Nanobody edits at a repressor interface

The target was a repressor from Gammaproteobacteria, possibly a single domain of it.

Target sequence: MEATDCSFLAPYALQVLGNEMEPEFPDRCIIIIDPTAQYNDGAYVFIEVEGVRWFRQYRDVGGRKWLKATNSLYPDIELNGYEYRILGIIIQRNIRRQIKHYSIST

Starting nanobody sequence: QVKLEESGGGLVQAGGSLRLSCAASGSTFSINLMGWFRQAPGKEREFVADIHTQFPETYYADSVKGRFTIYRDNYKNTVYLQMNSLKPEDTAVYYCNAFDFISEREYWGQGTQVTVSS

In silico complex, binder last:
């Protein structure tokens, strides 16, 4: 990775809207996204699938790849056969001043 | 480094209004949350209100909801606290606070006195 590229890809904040990632990511909570981090099974990801952006948990089970919502009312989405690009991983969830960190390693 | 300067405190009668201002200077681009805390004599510092710098989110302590309004001027890096229907129990030193989510650094102003007489 070139040093110039790293200077433009700093972590940034987004607000979660809706209940798809409840209870772990409540509606209106703030997430910090690292666009340069490596991702693995279990990472929470900001991802584009066929031009649509999602916030989900990434799962890689024996080479089959899935997007899971933490709210069980929402279906899993199998990534196989779709064009997708992981835009970054979630490294923090902030509920006002309460911070939870998420590992970016296996 | 971020510096915070409060202004607008003073003496006011119960039922009156004041507007506090907090001007942020320095490396302010990383600040995610700005707001106000207050501390009355002999009490712990308590949260009053917060506003997010990037999203239309405001938060209020229950004791001030409906009476206080927090808002910001993006061009001046300034946050305001409009305090209406003031009560003697609102008497305190009000501190501006800024918080950077990524670095987890917190910045405080020196405080401004608000005194509400009966």
């Amino acid at each position: 990775m070139e040093a110039t590229d790293c200077s433009f890809l700093a972590p940034y904040a987004l607000q979660v809207l809706g209940n798809e990632m409840e209870p772990e990511f409540p509606d209106r909570c703030i997430i910090i996204i690292d666009p340069t981090a490596q991702y693995n099974d279990g990472a929470y990801v900001f991802i584009e699938v066929e031009g649509v952006r999602w916030f989900r948990q990434y799962r890689d089970v024996g080479g089959r790849k899935w997007l899971k919502a933490t709210n069980s009312l929402y279906p899993d989405i199998e990534l196989n056969g779709y064009e997708y690009r992981i835009l970054g991983i979630i490294i923090q969830r902030n509920i006002r001043r309460q911070i939870k960190h998420y590992s970016i390693s296996t | 480094q971020v510096k915070l300067e409060e202004s607008g405190g003073g003496l006011v009668q119960a039922g009156g209004s004041l507007r506090l201002s907090c001007a942020a200077s320095g490396s302010t681009f990383s600040i995610n949350l700005m707001g106000w805390f207050r501390q009355a004599p002999g009490k712990e510092r308590e949260f009053v209100a917060d506003i997010h710098t990037q999203f239309p989110e405001t938060y209020y302590a229950d004791s001030v909801k409906g009476r206080f309004t927090i808002y910001r001027d993006n061009y001046k890096n300034t946050v305001y606290l409009q305090m209406n229907s003031l009560k003697p129990e609102d008497t305190a030193v009000y501190y501006c606070n800024a918080f950077d989510f990524i670095s987890e650094r917190e910045y405080w102003g020196q405080g401004t006195q608000v005194t509400v007489s009966s």

All structures and binding effects described here were computed, and none has been tested by experiment.

1. Binding with D50P was predicted to worsen sharply. In the starting design, which served as the parent, Asp50 of CDR2 (numbered sequentially along the chain) formed a salt bridge with Arg97 in a target loop. The mutant could not be placed reliably on the target. Proline removed the negative charge and may also have strained the backbone.

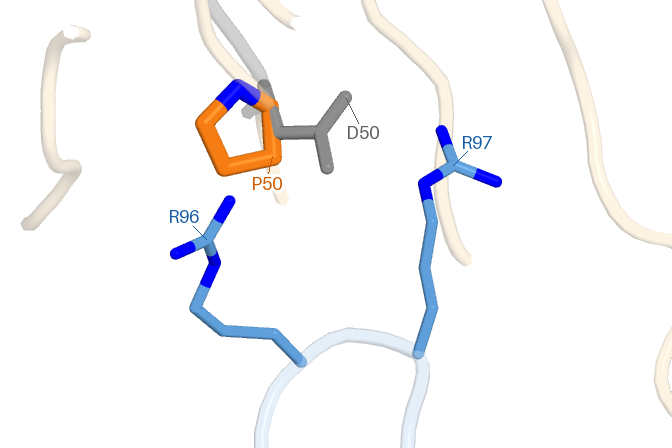
D50P laid onto the parent's pose near target Arg96 and Arg97, with the old side chain in gray, the new one in orange and target residues in blue. Throughout, dashed lines are the polar contacts of just the one model drawn; the discussion ignores those that don't recur across predictions.

2. F55D yielded a binder expected to grip the target less firmly than the parent. Phe55 in CDR2 had rested against the target's strand residues Ala13, Leu14, Gln15 and Ile30, whereas the mutant had no convincing bound arrangement. A small, charged side chain was probably a poor cover for this largely nonpolar patch.

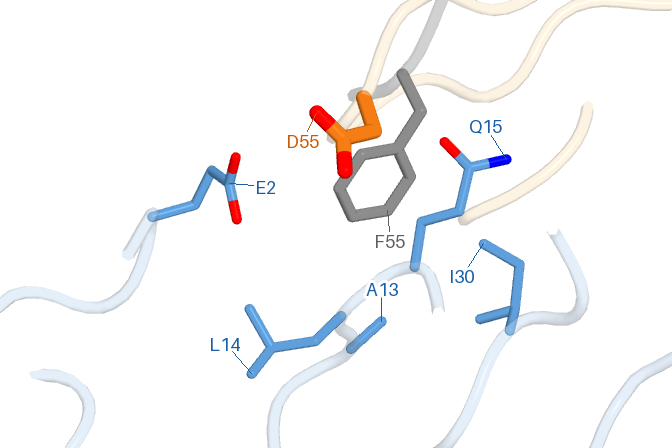
F55D with target Glu2, Ala13, Leu14, Gln15 and Ile30.

3. For D50N, the predicted binding outlook was strongly negative. Asparagine is close to aspartate in size and can still form hydrogen bonds, but it cannot make the salt bridge to target Arg97, and no dependable pose emerged. This suggested that the charge itself mattered at binder position 50.

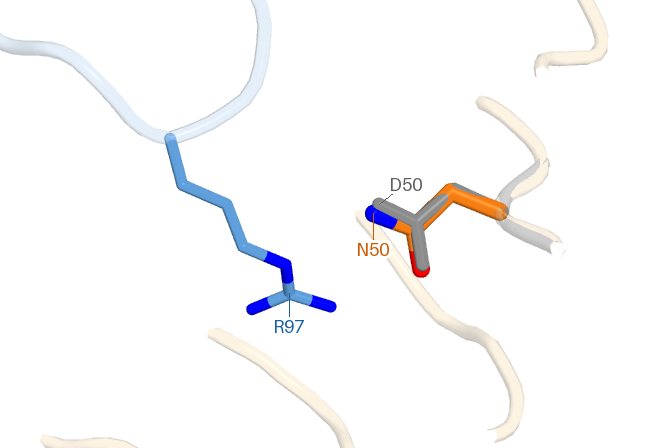
D50N laid onto the parent's pose beside target Arg97.

4. With E57D, the modeled interaction was reinforced. Glu57 in CDR2 had made a hydrogen bond to target Gln15 and a salt bridge to Arg28, and had packed against both. Asp57 gave up the packing but kept the two polar links, perhaps at a lower cost in flexibility because its side chain is shorter. This mutant became the parent.

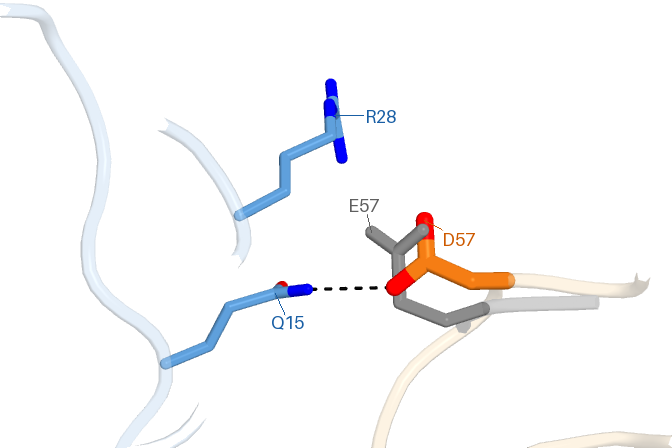
E57D with target Gln15 and Arg28.

5. The E104D mutant's predicted affinity sank below the parent's. Glu104 in CDR3 had lain against target Ile99 and hydrogen-bonded to His101, and aspartate kept only the hydrogen bond. Binder Phe101 also lost contact with target Ile30, Asn94 and Arg96. Glutamate's extra methylene apparently supplied useful packing here and may have helped to seat the loop.

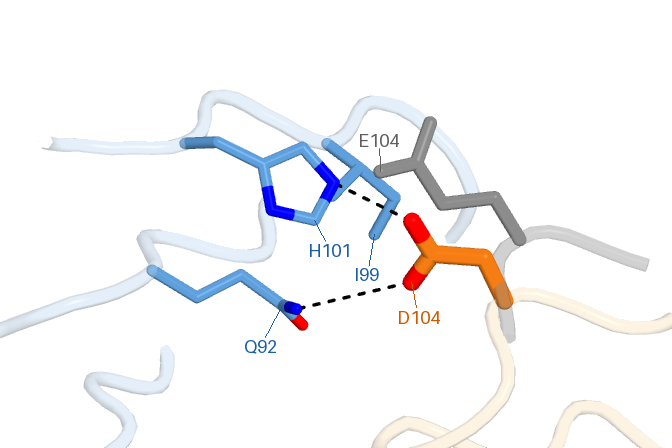
E104D with target Gln92, Ile99 and His101.

6. Binding with F55L was computed to worsen greatly. In place of the Phe55 contacts with target Ala13, Leu14, Gln15 and Ile30, no credible binding mode was found. Since leucine is also hydrophobic, the patch seemed to need the breadth and flatness of a ring as well as nonpolar character.

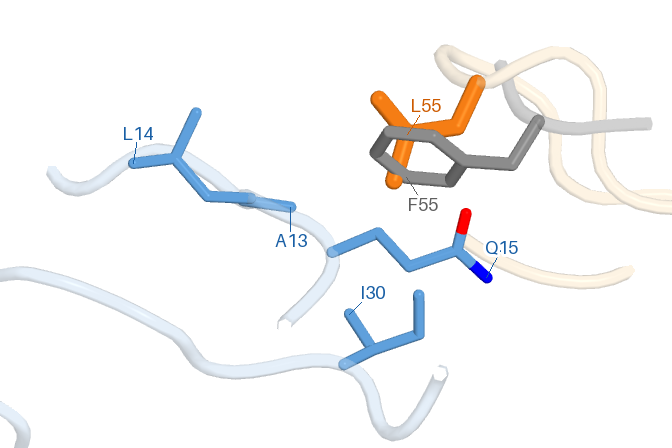
F55L with target Ala13, Leu14, Gln15 and Ile30.

7. I102L gave a binder predicted to hold the target about as firmly as the parent did. Ile102 in CDR3 had touched target Pro11 and Ile32. Leucine kept Pro11, lost Ile32 and added a backbone hydrogen bond with Gln92, changes that may have offset one another. The parent retained isoleucine.

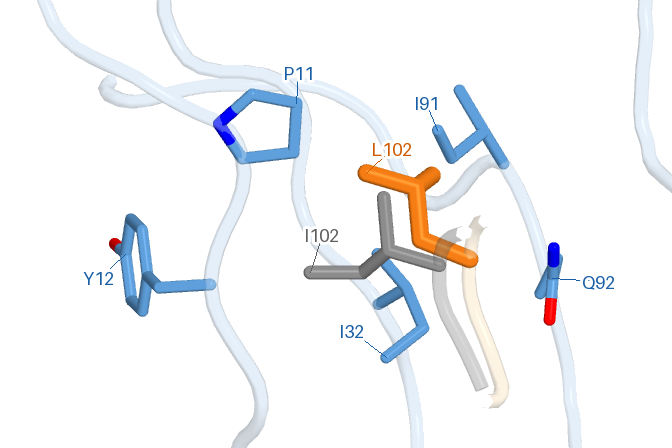
I102L with target Pro11, Tyr12, Ile32, Ile91 and Gln92.

8. For F55V combined with N97Q, the computed outlook for binding was negative. Val55 reached target Leu14 and Gln15 but no longer Ala13 or Ile30, while Gln97 in CDR3 preserved the hydrogen bond that Asn97 had made to target Arg97. Binder Gln54 gained a hydrogen bond to the Ala13 backbone, but Asp57 lost its bond to Gln15, Leu33 left Arg96, and Phe101 left Ile30. The smaller footprint at position 55 was a plausible cause, although the two edits were not tested separately.

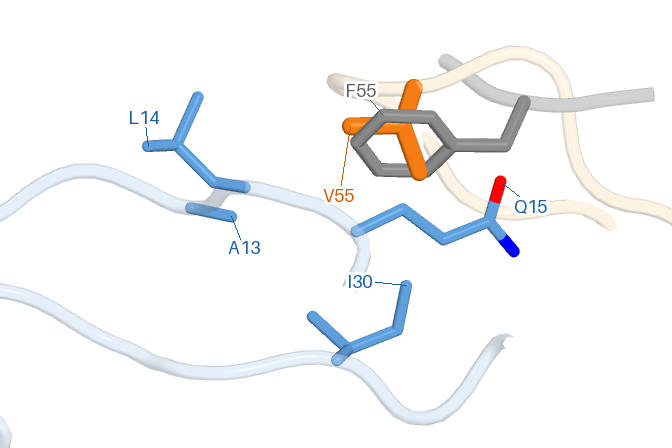
F55V with target Ala13, Leu14, Gln15 and Ile30.

9. With D57R and E106P together, the predicted interaction was severely undermined. Binder Asp57 had engaged target Gln15 and Arg28, and Glu106 in CDR3 had formed a salt bridge with Arg97. The mutant's position on the target was uncertain. A positive charge facing Arg28, the loss of an acid near Arg97 and the backbone constraint of proline could each have contributed.

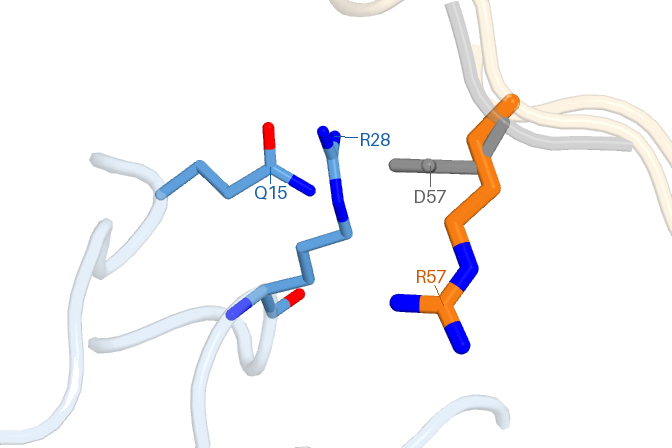
D57R laid onto the parent's pose near target Gln15 and Arg28.

10. The L33V mutant's estimated affinity rose above that of the parent. Leu33 in CDR1 had leaned on target Arg96 and Arg97, whereas valine only grazed Arg97. The binder's framework Phe47 also lost contact with Arg96, and its Phe101 with Ile32 and Arg96. These losses did not explain the gain. The mutant became the new parent.

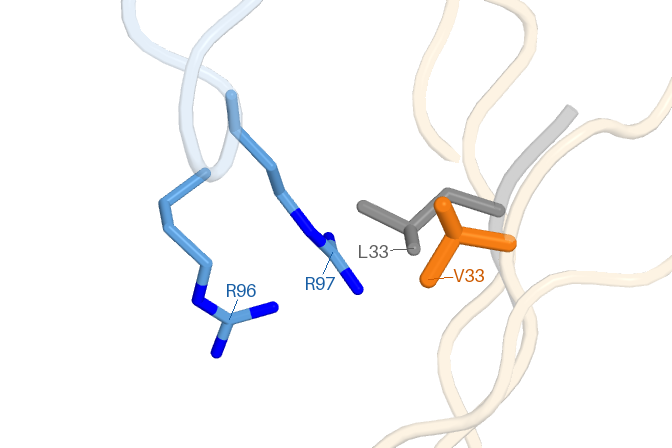
L33V with target Arg96 and Arg97.

11. Binding with V33L and H52Y was predicted to improve. The restored Leu33 again packed against target Arg96 and Arg97. In CDR2, His52 had touched only Ile30; Tyr52 kept that contact, lay against Arg96 and hydrogen-bonded to its backbone. Binder Phe101 regained Ile32 and Arg96. This design differed from mutant 4 by H52Y alone, so its advantage over that earlier parent could be assigned to tyrosine, whose longer, hydroxyl-tipped side chain probably linked the nonpolar patch to the arginine loop. Both edits were carried forward.

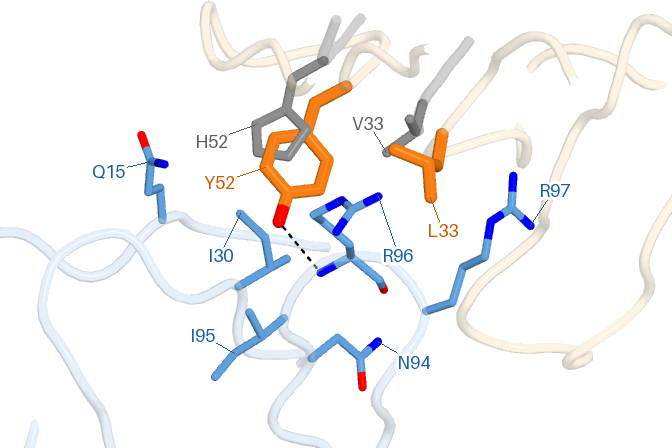
H52Y and V33L with target Gln15, Ile30, Asn94, Ile95, Arg96 and Arg97.

12. I102L, made in this new parent, yielded a binder with an essentially unchanged predicted grip. Leucine again kept target Pro11 and lost Ile32, this time without the hydrogen bond to Gln92. The Ile32 contact therefore seemed dispensable at this position, where either aliphatic side chain served. The edit was not adopted.

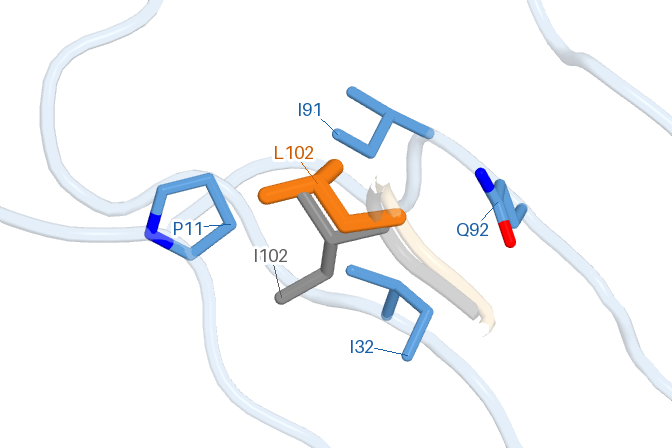
I102L with target Pro11, Ile32, Ile91 and Gln92.

13. The predicted binding outlook for E104G was unfavorable. Glycine gave up both the packing against target Ile99 and the hydrogen bond to His101, leaving no lasting contact. A new contact between binder Phe99 and target Arg97 did not compensate. As with E104D, the position appeared to need a side chain long enough to cover Ile99.

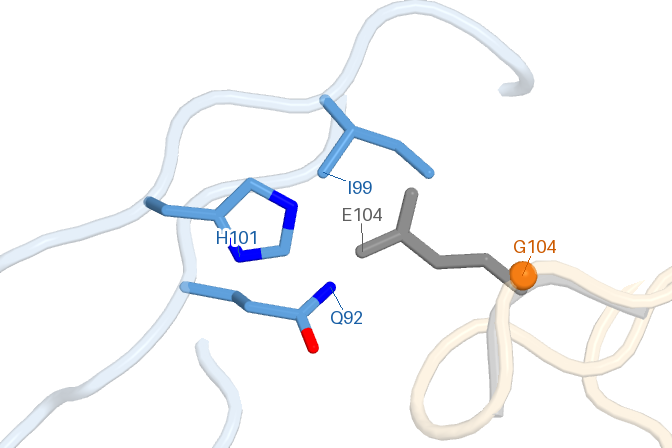
E104G with target Gln92, Ile99 and His101.

14. Owing to D57E, the modeled interaction was weakened. Glutamate kept the hydrogen bond to target Gln15 and the salt bridge to Arg28, and even added packing against Arg28, so the contacts alone did not account for the decline. The result nevertheless agreed with mutant 4, favoring the shorter acid in a second background.

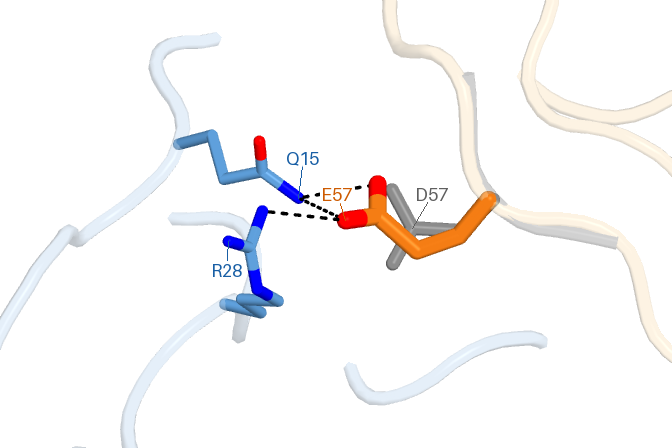
D57E with target Gln15 and Arg28.

15. The predicted affinity of the F55S and F99E double mutant fell below the parent's. Ser55 replaced the ring's broad packing with a hydrogen bond to target Gln15, and position 99 in CDR3 traded packing on target Ile99 for a salt bridge to Arg97. Binder Gln54, Asp57 and Ile102 picked up contacts with Ile30, Arg28 and Tyr12, respectively, but Phe101 lost Ile32 and Arg96, and Glu104 lost Ile99. The new polar links apparently did not repay the lost nonpolar coverage, though neither edit could be singled out.

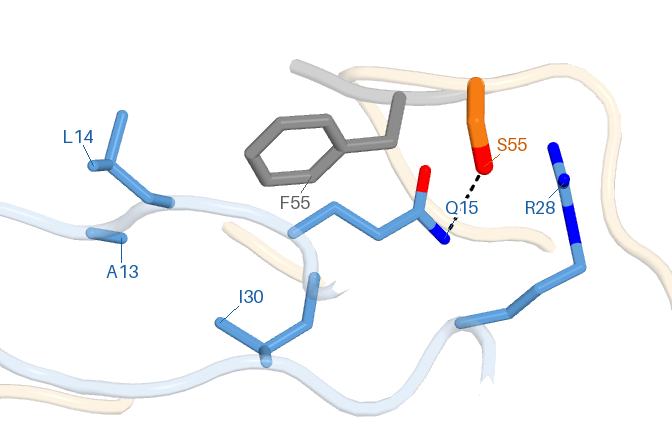
F55S with target Ala13, Leu14, Gln15, Arg28 and Ile30.

16. Binding with D50Y was expected to worsen markedly. In this parent, the salt bridge from Asp50 ran to target Arg96. Tyr50 instead packed against Arg97 and hydrogen-bonded to it, and binder Phe99 also reached Arg97. However, Leu33 lost Arg96, framework Phe37 lost Arg97, and Tyr52 lost its bond to the Arg96 backbone. The ring may have crowded the loop, but the feature shared with proline and asparagine was the missing negative charge.

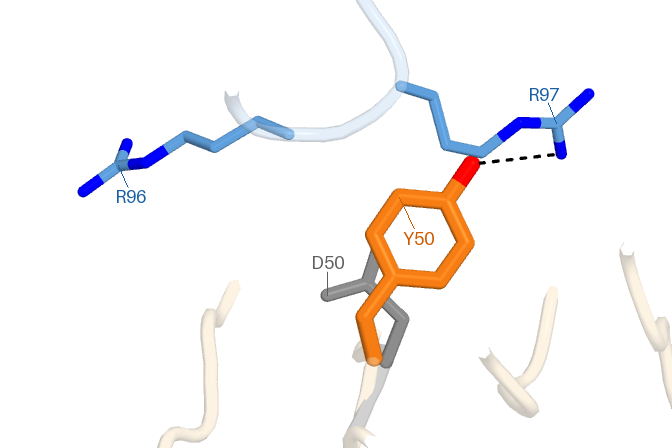
D50Y with target Arg96 and Arg97.

17. D100K produced a binder predicted to grip about as firmly as the parent. Neither aspartate nor lysine at this CDR3 position made a persistent contact with the target, which probably explained why the charge reversal was tolerated. The neighboring Phe101 lost its contact with target Arg96 at no evident cost. The parent was retained.

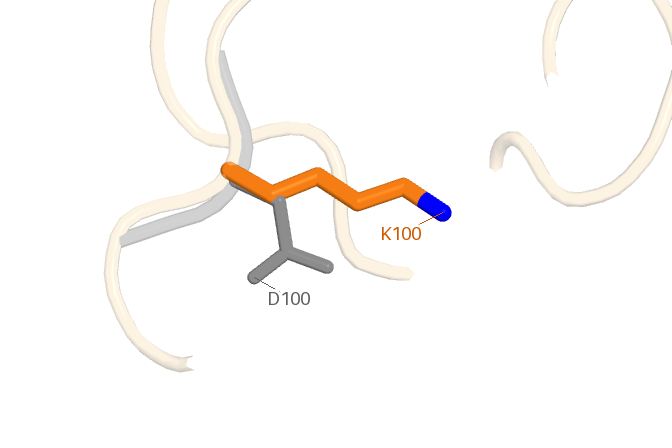
D100K, with no target residue near enough to be drawn.

The best design was mutant 11, which differed from the start by H52Y and E57D. It was predicted to bind far better than the starting nanobody, and its interface was modeled with moderate confidence.

Final nanobody sequence: QVKLEESGGGLVQAGGSLRLSCAASGSTFSINLMGWFRQAPGKEREFVADIYTQFPDTYYADSVKGRFTIYRDNYKNTVYLQMNSLKPEDTAVYYCNAFDFISEREYWGQGTQVTVSS

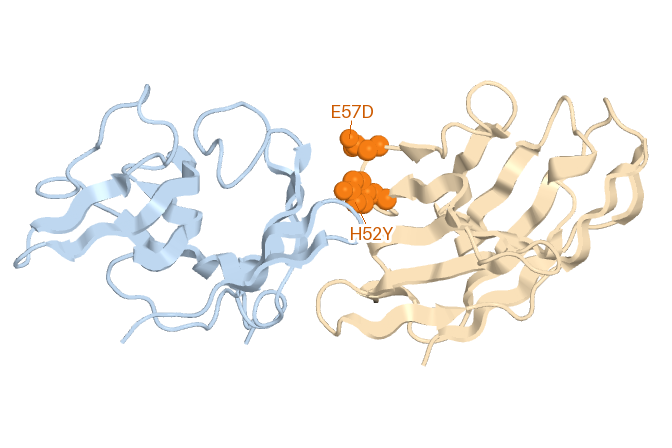
The final complex, with the target in pale blue, the binder in pale orange and the side chains that differ from the start as orange spheres.

Overall, the predictions favored a binder that met the target's arginines with well-placed acids and covered its nonpolar strand surface with aromatic rings. At the Arg96 and Arg97 loop, they favored aspartate at binder position 50, accompanied by Tyr52 reaching from Ile30 to the Arg96 backbone. Binder Leu33, Phe37, Phe47, Tyr59 and Asn97 also surrounded these arginines, although leucine was not required at position 33. On the strands, phenylalanine was preferred at position 55 over Ala13, Leu14, Gln15 and Ile30. Acid length depended on the site, with aspartate favored at 57 for Gln15 and Arg28, and glutamate at 104 for Ile99 and His101.

In CDR3, Phe101 spanned target Ile30, Ile32, Asn94 and Arg96 but was never varied, and Phe99, which covered Ile99, was changed only alongside another edit. Position 102 accepted isoleucine or leucine against Pro11, and position 100 tolerated either charge. The predictions argued against removing the charge at 50, replacing the ring at 55 with a smaller side chain or shortening the side chain at 104, and, less conclusively, against placing a positive charge opposite Arg28.